# Mutational analysis of a minibinder against a BFN domain-containing protein

The target was a BFN domain-containing protein from Actinomycetota.

Target sequence: MIEMKIINVQEVLPTNVPVVILQEESGNRLLPIFIGRPEATAIGLSLANQDPPRPMTHDLLATIVELLGFKVERIEITELREKTFFADIYFRGPNGVEVVSSRPSDALAIAVRTGATIYADEGVMDQASYLAEEEDTLSETQIDDFRDFLDSVNPDDFA

Starting binder sequence: SKEEKLEKLEEILEEFKSPEKAEKALYKIVSLMAEEKGPSYYAIFLYKMKKNIPKTIETFIKITEEKIEKVKQ

Folding the sequences together gives this model.
């Protein structure tokens, strides 16, 4: 398991589909996960330290977990199957640990509210991660991809 | 042909040099690059380029100019 942090939530144009981007705490790999808009809003508000006028669903979930005497210990992004990511939420309770299967979107929205540590399985990272270089702009690989695009360009590519 | 490729490359360069068209052209090209590589590649590309759109355009202009010069040889 590799420790991760949420570094961004953005929409992918032209489809406007939300994506959460995770980064290794101790490395350079990025993991993009496509999520639903309600969950993207929940994550985005928490990352911006913005409190909604009323508790949202994930705020309520965190409150109920704590009220019942449980602590959200960690989440794990465990598997990528047929383009679907799977996650587990680990709850520390009075009688030990309970594990609940979850969508990564919900698990991440809970993690940002509770401070739970985020992990990703090495197999998931091997399948779906991308290198993030230290620069604040495009990587050498992305620049080379543009060079390759220009080598293959033909008249109809922009039609 | 060499002439057709050169004409297309110059068209691309012209769009990037247009302040009104440059950002739109950037999104269009990155979208086309992503058609073979998938939506996750596109998401990461967008994340990185959005940190500095003007610099990304500047870089693409330079690379396109270099490619045009190489084709003319």
């Amino acid at each position: 398991m590799i420790e991760m942090k949420i570094i961004n939530v953005q929409e992918v144009l032209p489809t406007n589909v939300p994506v959460v981007i995770l980064q290794e705490e101790s490395g350079n790999r990025l993991l993009p996960i496509f999520i639903g808009r309600p969950e993207a809003t929940a994550i985005g508000l928490s990352l911006a330290n913005q409190d909604p006028p009323r508790p949202m669903t994930h705020d309520l979930l965190a409150t109920i977990v704590e009220l019942l005497g449980f602590k959200v210990e960690r989440i794990e992004i465990t598997e990528l199957r047929e383009k679907t990511f799977f996650a587990d939420i680990y709850f520390r309770g009075p009688n030990g640990v309970e594990v609940v299967s979850s969508r990564p979107s919900d698990a991440l929205a809970i993690a940002v509210r509770t401070g739970a540590t985020i992990y990703a399985d090495e197999g998931v990272m091997d399948q779906a991660s991308y290198l993030a270089e230290e620069e604040d702009t495009l990587s050498e690989t992305q620049i080379d991809d543009f060079r390759d695009f220009l080598d293959s360009v033909n008249p109809d590519d922009f039609a | 042909s060499k002439e057709e490729k050169l004409e297309k490359l110059e068209e691309i360069l012209e769009e990037f040099k247009s302040p009104e068209k440059a950002e739109k052209a950037l999104y269009k090209i990155v979208s086309l690059m992503a058609e073979e590589k998938g939506p996750s590649y596109y998401a990461i590309f967008l994340y990185k380029m959005k940190k500095n759109i003007p610099k990304t355009i500047e870089t693409f202009i330079k690379i396109t100019e270099e490619k045009i010069e190489k084709v003319k040889q």

All structures and outcomes reported here were predicted by a structural model and have not been verified by measurement.

1. A43G changed a helix 3 alanine that touched target Val19 and hydrogen-bonded through its backbone to target Gln10. With this mutation, predicted binding became far worse than for the starting design. The variant could not be placed reliably; glycine may have left a gap or loosened the helix.

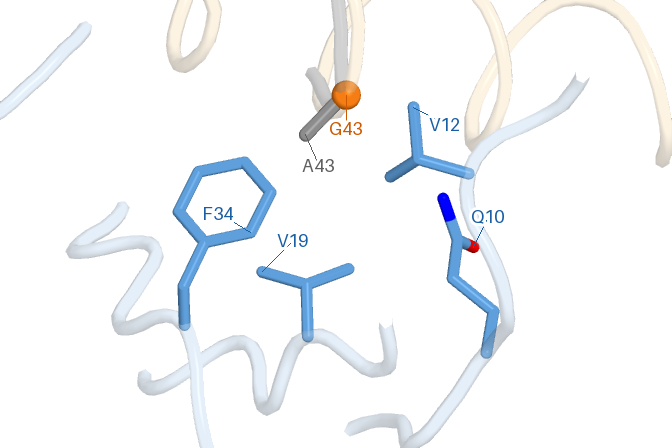
A43G overlaid on the earlier pose, with the old side chain gray, the new residue orange, and target Gln10, Val12, Val19 and Phe34 blue. These views use one predicted model apiece and draw its polar contacts as dashes; a bond that most other predictions lack is treated as absent in the text.

2. K8E, I12E and F16Y altered helix 1 residues that together contacted target Phe146, Val153, Pro155 and Phe158. Modelled binding was greatly diminished by them, and no dependable complex emerged. Glutamates probably suited this nonpolar patch poorly, although no mutation was tested alone.

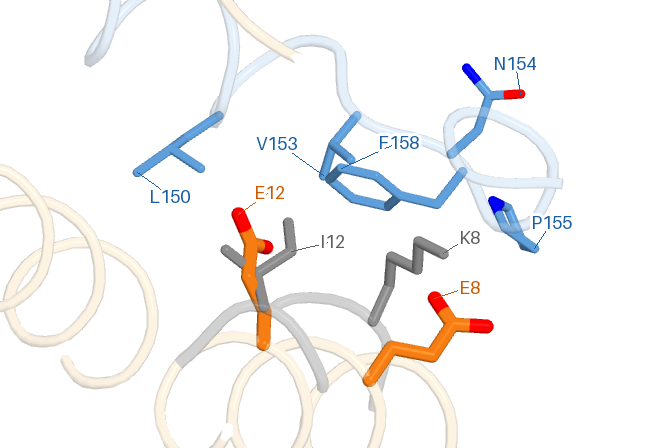
K8E and I12E overlaid on the earlier pose, near target Val153, Pro155 and Phe158.

3. S40G removed a helix 3 side chain resting against target Tyr130. The model estimated that it boosted binding, and the variant became the current lead. Gly40 only grazed target Pro32, Phe34 and Tyr130, while binder Lys48 gained a hydrogen bond to the target's Glu134 backbone. Losing the serine may have let the helix settle more comfortably.

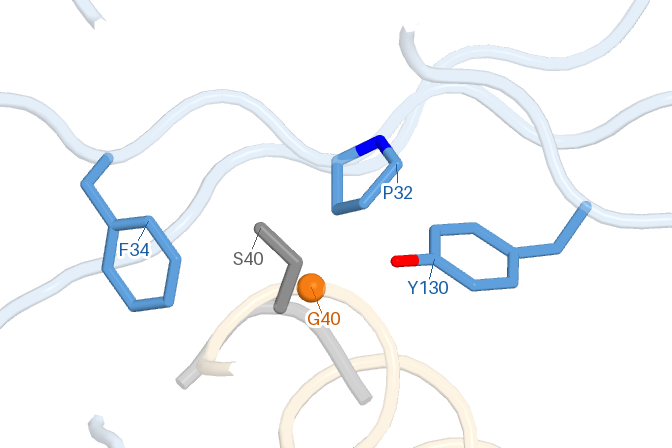
S40G beside target Pro32, Phe34 and Tyr130.

4. L46Q replaced a helix 3 leucine lying against target Val12. Predicted binding improved, and the mutation was carried forward. Gln46 touched target Val12 and Leu13 and hydrogen-bonded to the latter's backbone. These gains apparently outweighed the lost contact of binder Tyr42 with Leu13 and the lost bond from binder Ala43 to target Gln10.

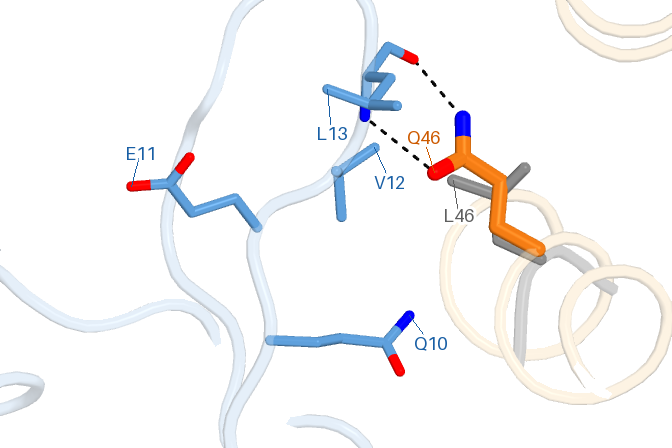
L46Q beside target Val12 and Leu13.

5. Y42I replaced a helix 3 tyrosine that touched target Val12 and hydrogen-bonded to the target's Leu13 backbone. Computed binding was diminished by it, so the current lead stood. Ile42 scarcely reached Val12, and its lack of a side-chain hydrogen-bond donor probably contributed.

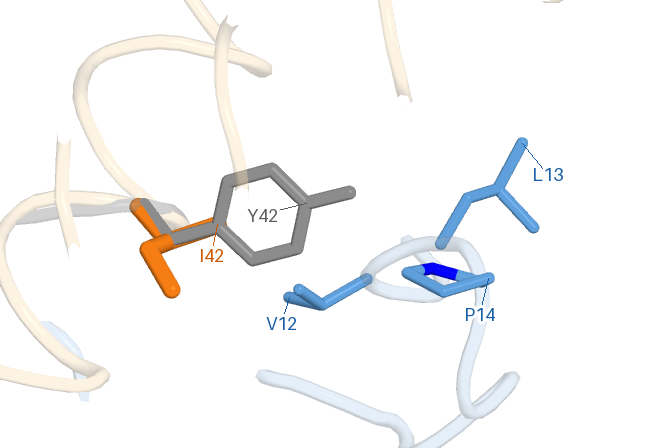
Y42I beside target Val12, Leu13 and Pro14.

6. E4K, Q46M and I63F changed residues contacting, respectively, target Pro155 from helix 1, Val12 and Leu13 from helix 3, and Phe146 and Arg147 from helix 4. The model estimated that they weakened binding, and they were discarded. That packing persisted and Phe63 also reached target Ile143, but Met46 could not hydrogen-bond to the Leu13 backbone. This loss was a plausible cause, though not an isolated one.

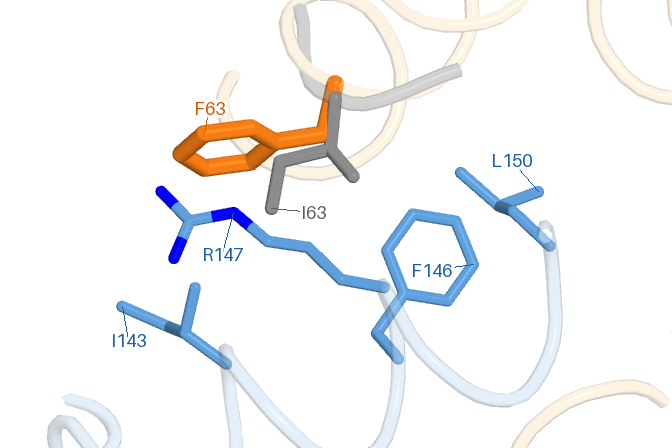
I63F beside target Ile143, Phe146, Arg147 and Leu150.

7. K48D, I63V and K67T were combined. Lys48, in helix 3, had touched target Leu138 and bonded to the target backbone at Glu134 and Thr137. In helix 4, Ile63 had touched target Phe146 and Arg147, while Lys67 lay on target Leu150 and formed a salt bridge with Asp151. Predicted binding improved, and all three entered the current lead. Asp48 hydrogen-bonded to target Gln142, Val63 kept its partners, and binder Thr64 and Thr67 both met Leu150. The new bond or closer packing by smaller side chains may have offset the lost bonds.

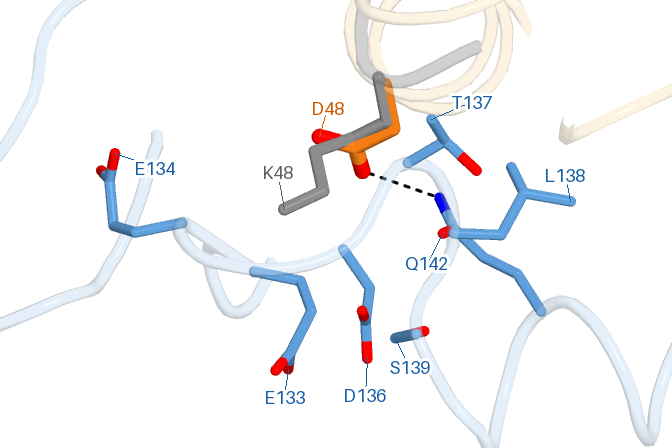
K48D beside target Glu134, Thr137, Leu138 and Gln142.

8. Y41F, A43V and F45N altered helix 3, where Tyr41 contacted target Tyr130 and Asp145, Ala43 met target Val19 and Phe34, and Phe45 met target Leu138 and Gln142. Modelled binding was sharply diminished by the set, which was dropped. Phe41 lacked tyrosine's hydrogen bond to Asp145, Asn45 lost Leu138, and Val43 additionally reached target Val12, Ile21 and Pro32. Crowding by valine was one possible cause.

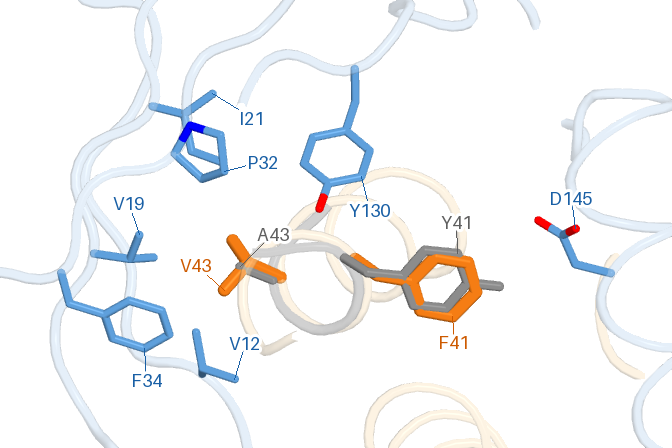
A43V and Y41F among target Val19, Phe34, Tyr130 and Asp145.

9. E4Q, I44P and K50E were tested together. Glu4, in helix 1, had touched target Pro155; in helix 3, Ile44 lay among target Ile21, Leu30, Pro32 and Tyr130, and Lys50 bonded to the target's Glu11 backbone. The model estimated a large loss of binding, and none was kept. Gln4 retained Pro155, Pro44 lost Ile21 and Leu30, and Glu50 had no lasting partner. Proline may also have distorted the helix.

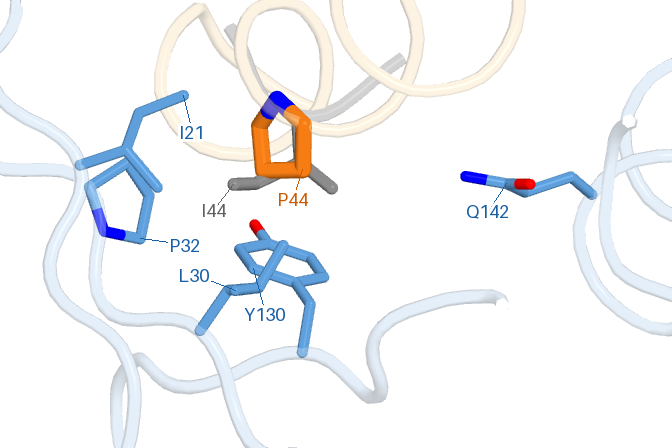
I44P beside target Ile21, Leu30, Pro32 and Tyr130.

10. F45D, E66D and T67L replaced the helix 3 ring on target Leu138 and Gln142, and the helix 4 partners of target Arg147 and Leu150. Predicted binding became far worse, leaving the current lead unchanged. The binder shifted: Asp45 hydrogen-bonded to Gln142 but left Leu138, Asp66 lost the Arg147 salt bridge, and Leu67 kept Leu150. A charge near Leu138 or the broken bridge could have been responsible.

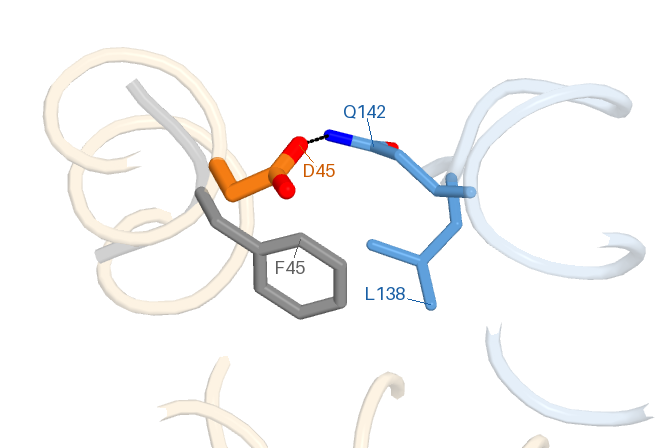
F45D beside target Leu138 and Gln142.

11. A25M enlarged a helix 2 residue that had no persistent target contact. Computed binding was essentially unaffected by it, and it was not adopted. Met25 reached target Phe158, perhaps redundantly, since other binder residues already covered that ring.

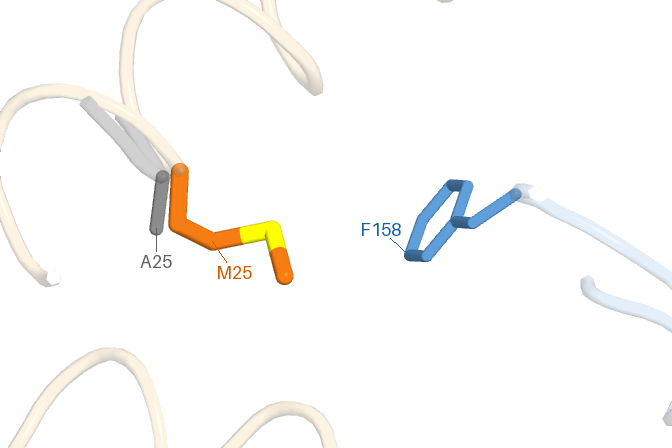
A25M beside target Phe158.

12. P39F, Y47M and K51H altered helix 3. Pro39 had touched target Phe34, Tyr47 had spanned target Ile7, Asn8, Gln10, Ile21 and Leu30, and Lys51 had bonded to the target's Glu133 backbone. The model estimated that they greatly diminished binding, and they were rejected. Phe39 added target Val12 and Val17, and His51 met target Asp136, but Met47 kept only Gln10 and Ile21. Losing the broad aromatic cover over these strands may have contributed.

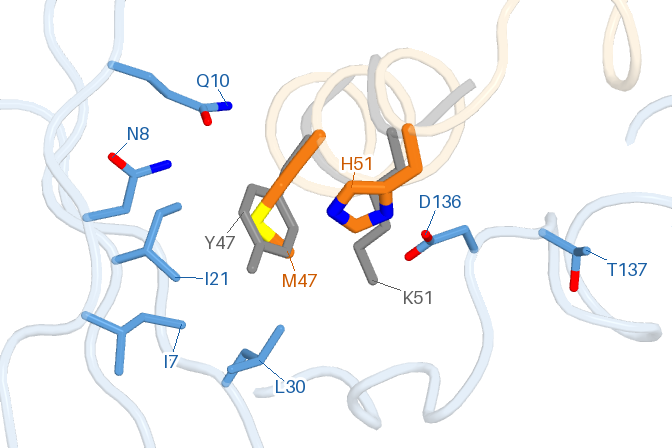
Y47M and K51H near target Ile7, Asn8, Ile21 and Asp136.

13. E14S changed a helix 1 residue without a lasting target partner. Predicted binding became far worse, and the current lead stood. The complex was uncertain, and contacts did not explain the result, although serine generally favors helices less than glutamate does.

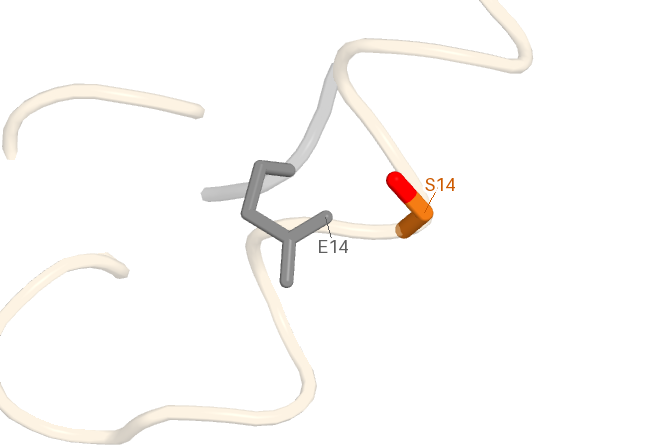
E14S overlaid on the earlier pose, with no target residue close enough to draw.

14. M49E replaced a helix 3 methionine that brushed target Leu138. Modelled binding was severely diminished by it, and methionine was retained. No reliable binding arrangement was found. So slight a contact hardly explained the loss; the charge may have disturbed the binder's own packing.

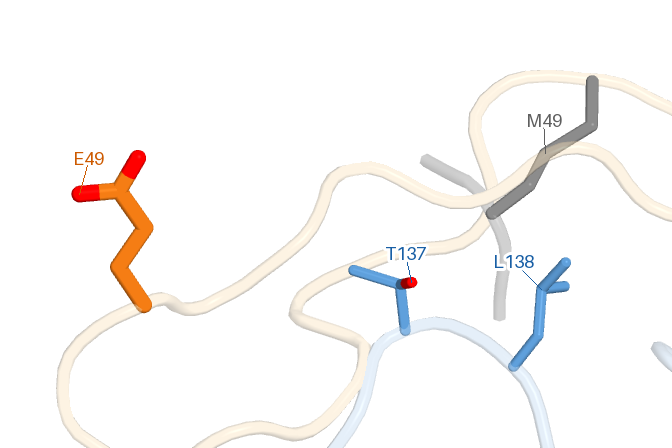
M49E overlaid on the earlier pose, near target Thr137 and Leu138.

15. F60D replaced a helix 4 ring seated against target Leu138 and Phe146. The model estimated a steep fall in binding, and the mutation was discarded. The binder's position became uncertain, probably because a short, charged side chain could not fill this hydrophobic site.

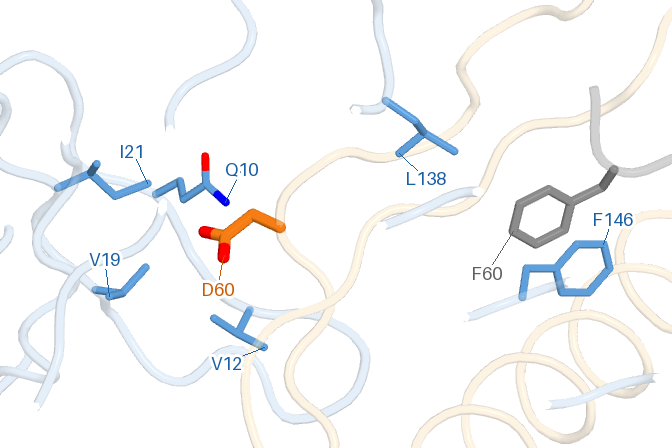
F60D overlaid on the earlier pose, with target residues including Leu138 and Phe146.

16. Y41F, Y42Q and T59I were combined. In helix 3, Tyr41 had hydrogen-bonded to target Tyr130 and Asp145, and Tyr42 had engaged target Val12 and Leu13; Thr59, in helix 4, had touched target Ile143. Predicted binding improved, and all three joined the current lead. Phe41 kept its packing and backbone bond but lost the bond to Asp145, Gln42 preserved the bond to the Leu13 backbone, and Ile59 stayed on Ile143. Binder Lys55 gained a salt bridge with target Asp136. That bridge or a more hydrophobic partner for Ile143 may have helped.

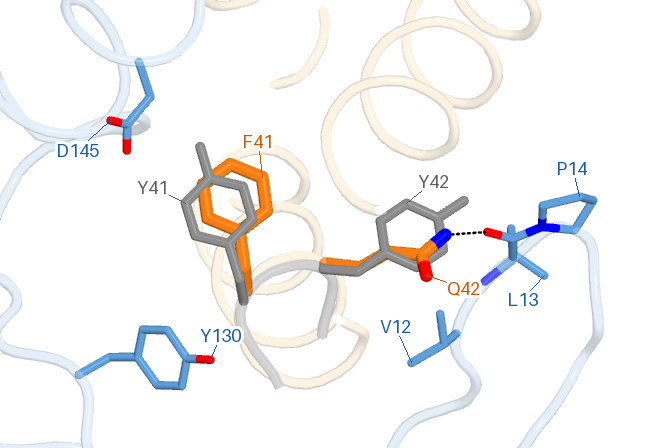
Y41F and Y42Q near target Val12, Leu13, Tyr130 and Asp145.

17. F45A removed the helix 3 ring contacting target Leu138 and Gln142. Computed binding was about the same, and the current lead was kept. Ala45 only skimmed both residues, while binder Asn52 gained a hydrogen bond to target Asp136. The ring thus seemed dispensable, suggesting that trials 8 and 10 suffered from polarity here or from their other mutations.

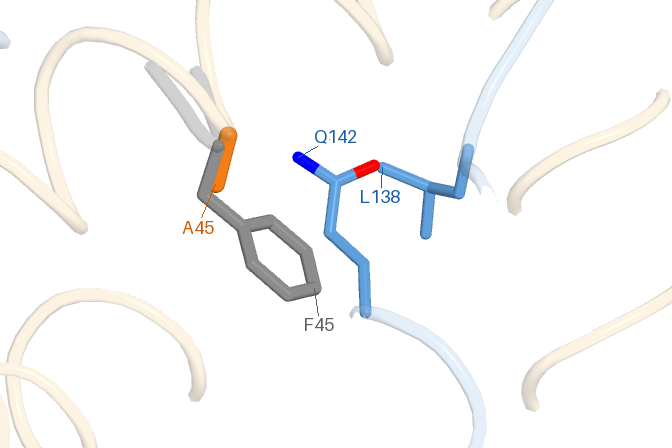
F45A beside target Leu138 and Gln142.

The best design came from trial 16 and carried S40G, Y41F, Y42Q, L46Q, K48D, T59I, I63V and K67T. It was predicted to bind far better than the starting design, with a confidently modelled interface.

Final sequence: SKEEKLEKLEEILEEFKSPEKAEKALYKIVSLMAEEKGPGFQAIFQYDMKKNIPKTIEIFIKVTEETIEKVKQ

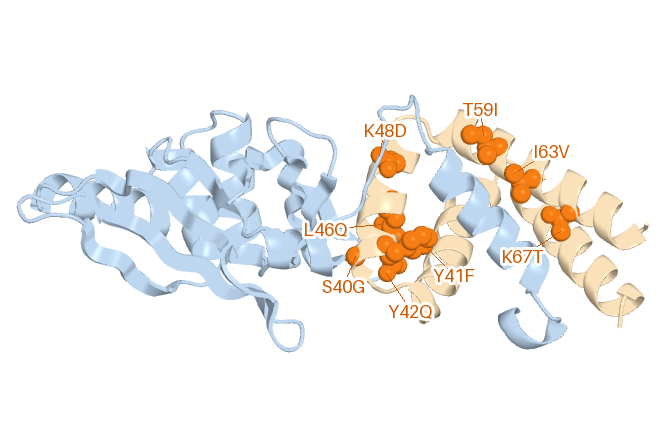
The final complex, with the target pale blue, the binder pale orange and the mutated side chains as orange spheres.

Overall, the predictions favored hydrophobic cover for the target's helical Phe146, Phe149, Leu150 and Phe158, supplied by binder Leu9, Ile12, Phe16, Ile29, Leu32, Met33 and Phe60. Against the target's strands, they favored binder glycine at 40, alanine at 43, isoleucine at 44 and tyrosine at 47, with side chains at 42 and 46 able to hydrogen-bond to the target's Leu13 backbone. Support for binder Ile44, Tyr47, Asp48, Ile59 and the compact Val63 and Thr67 came only from combined mutations.

The predictions disfavored acidic residues facing hydrophobic patches, glycine at binder position 43 and, less certainly, proline at 44. They also argued for retaining binder Glu14 and Met49, although these made little or no contact with the target.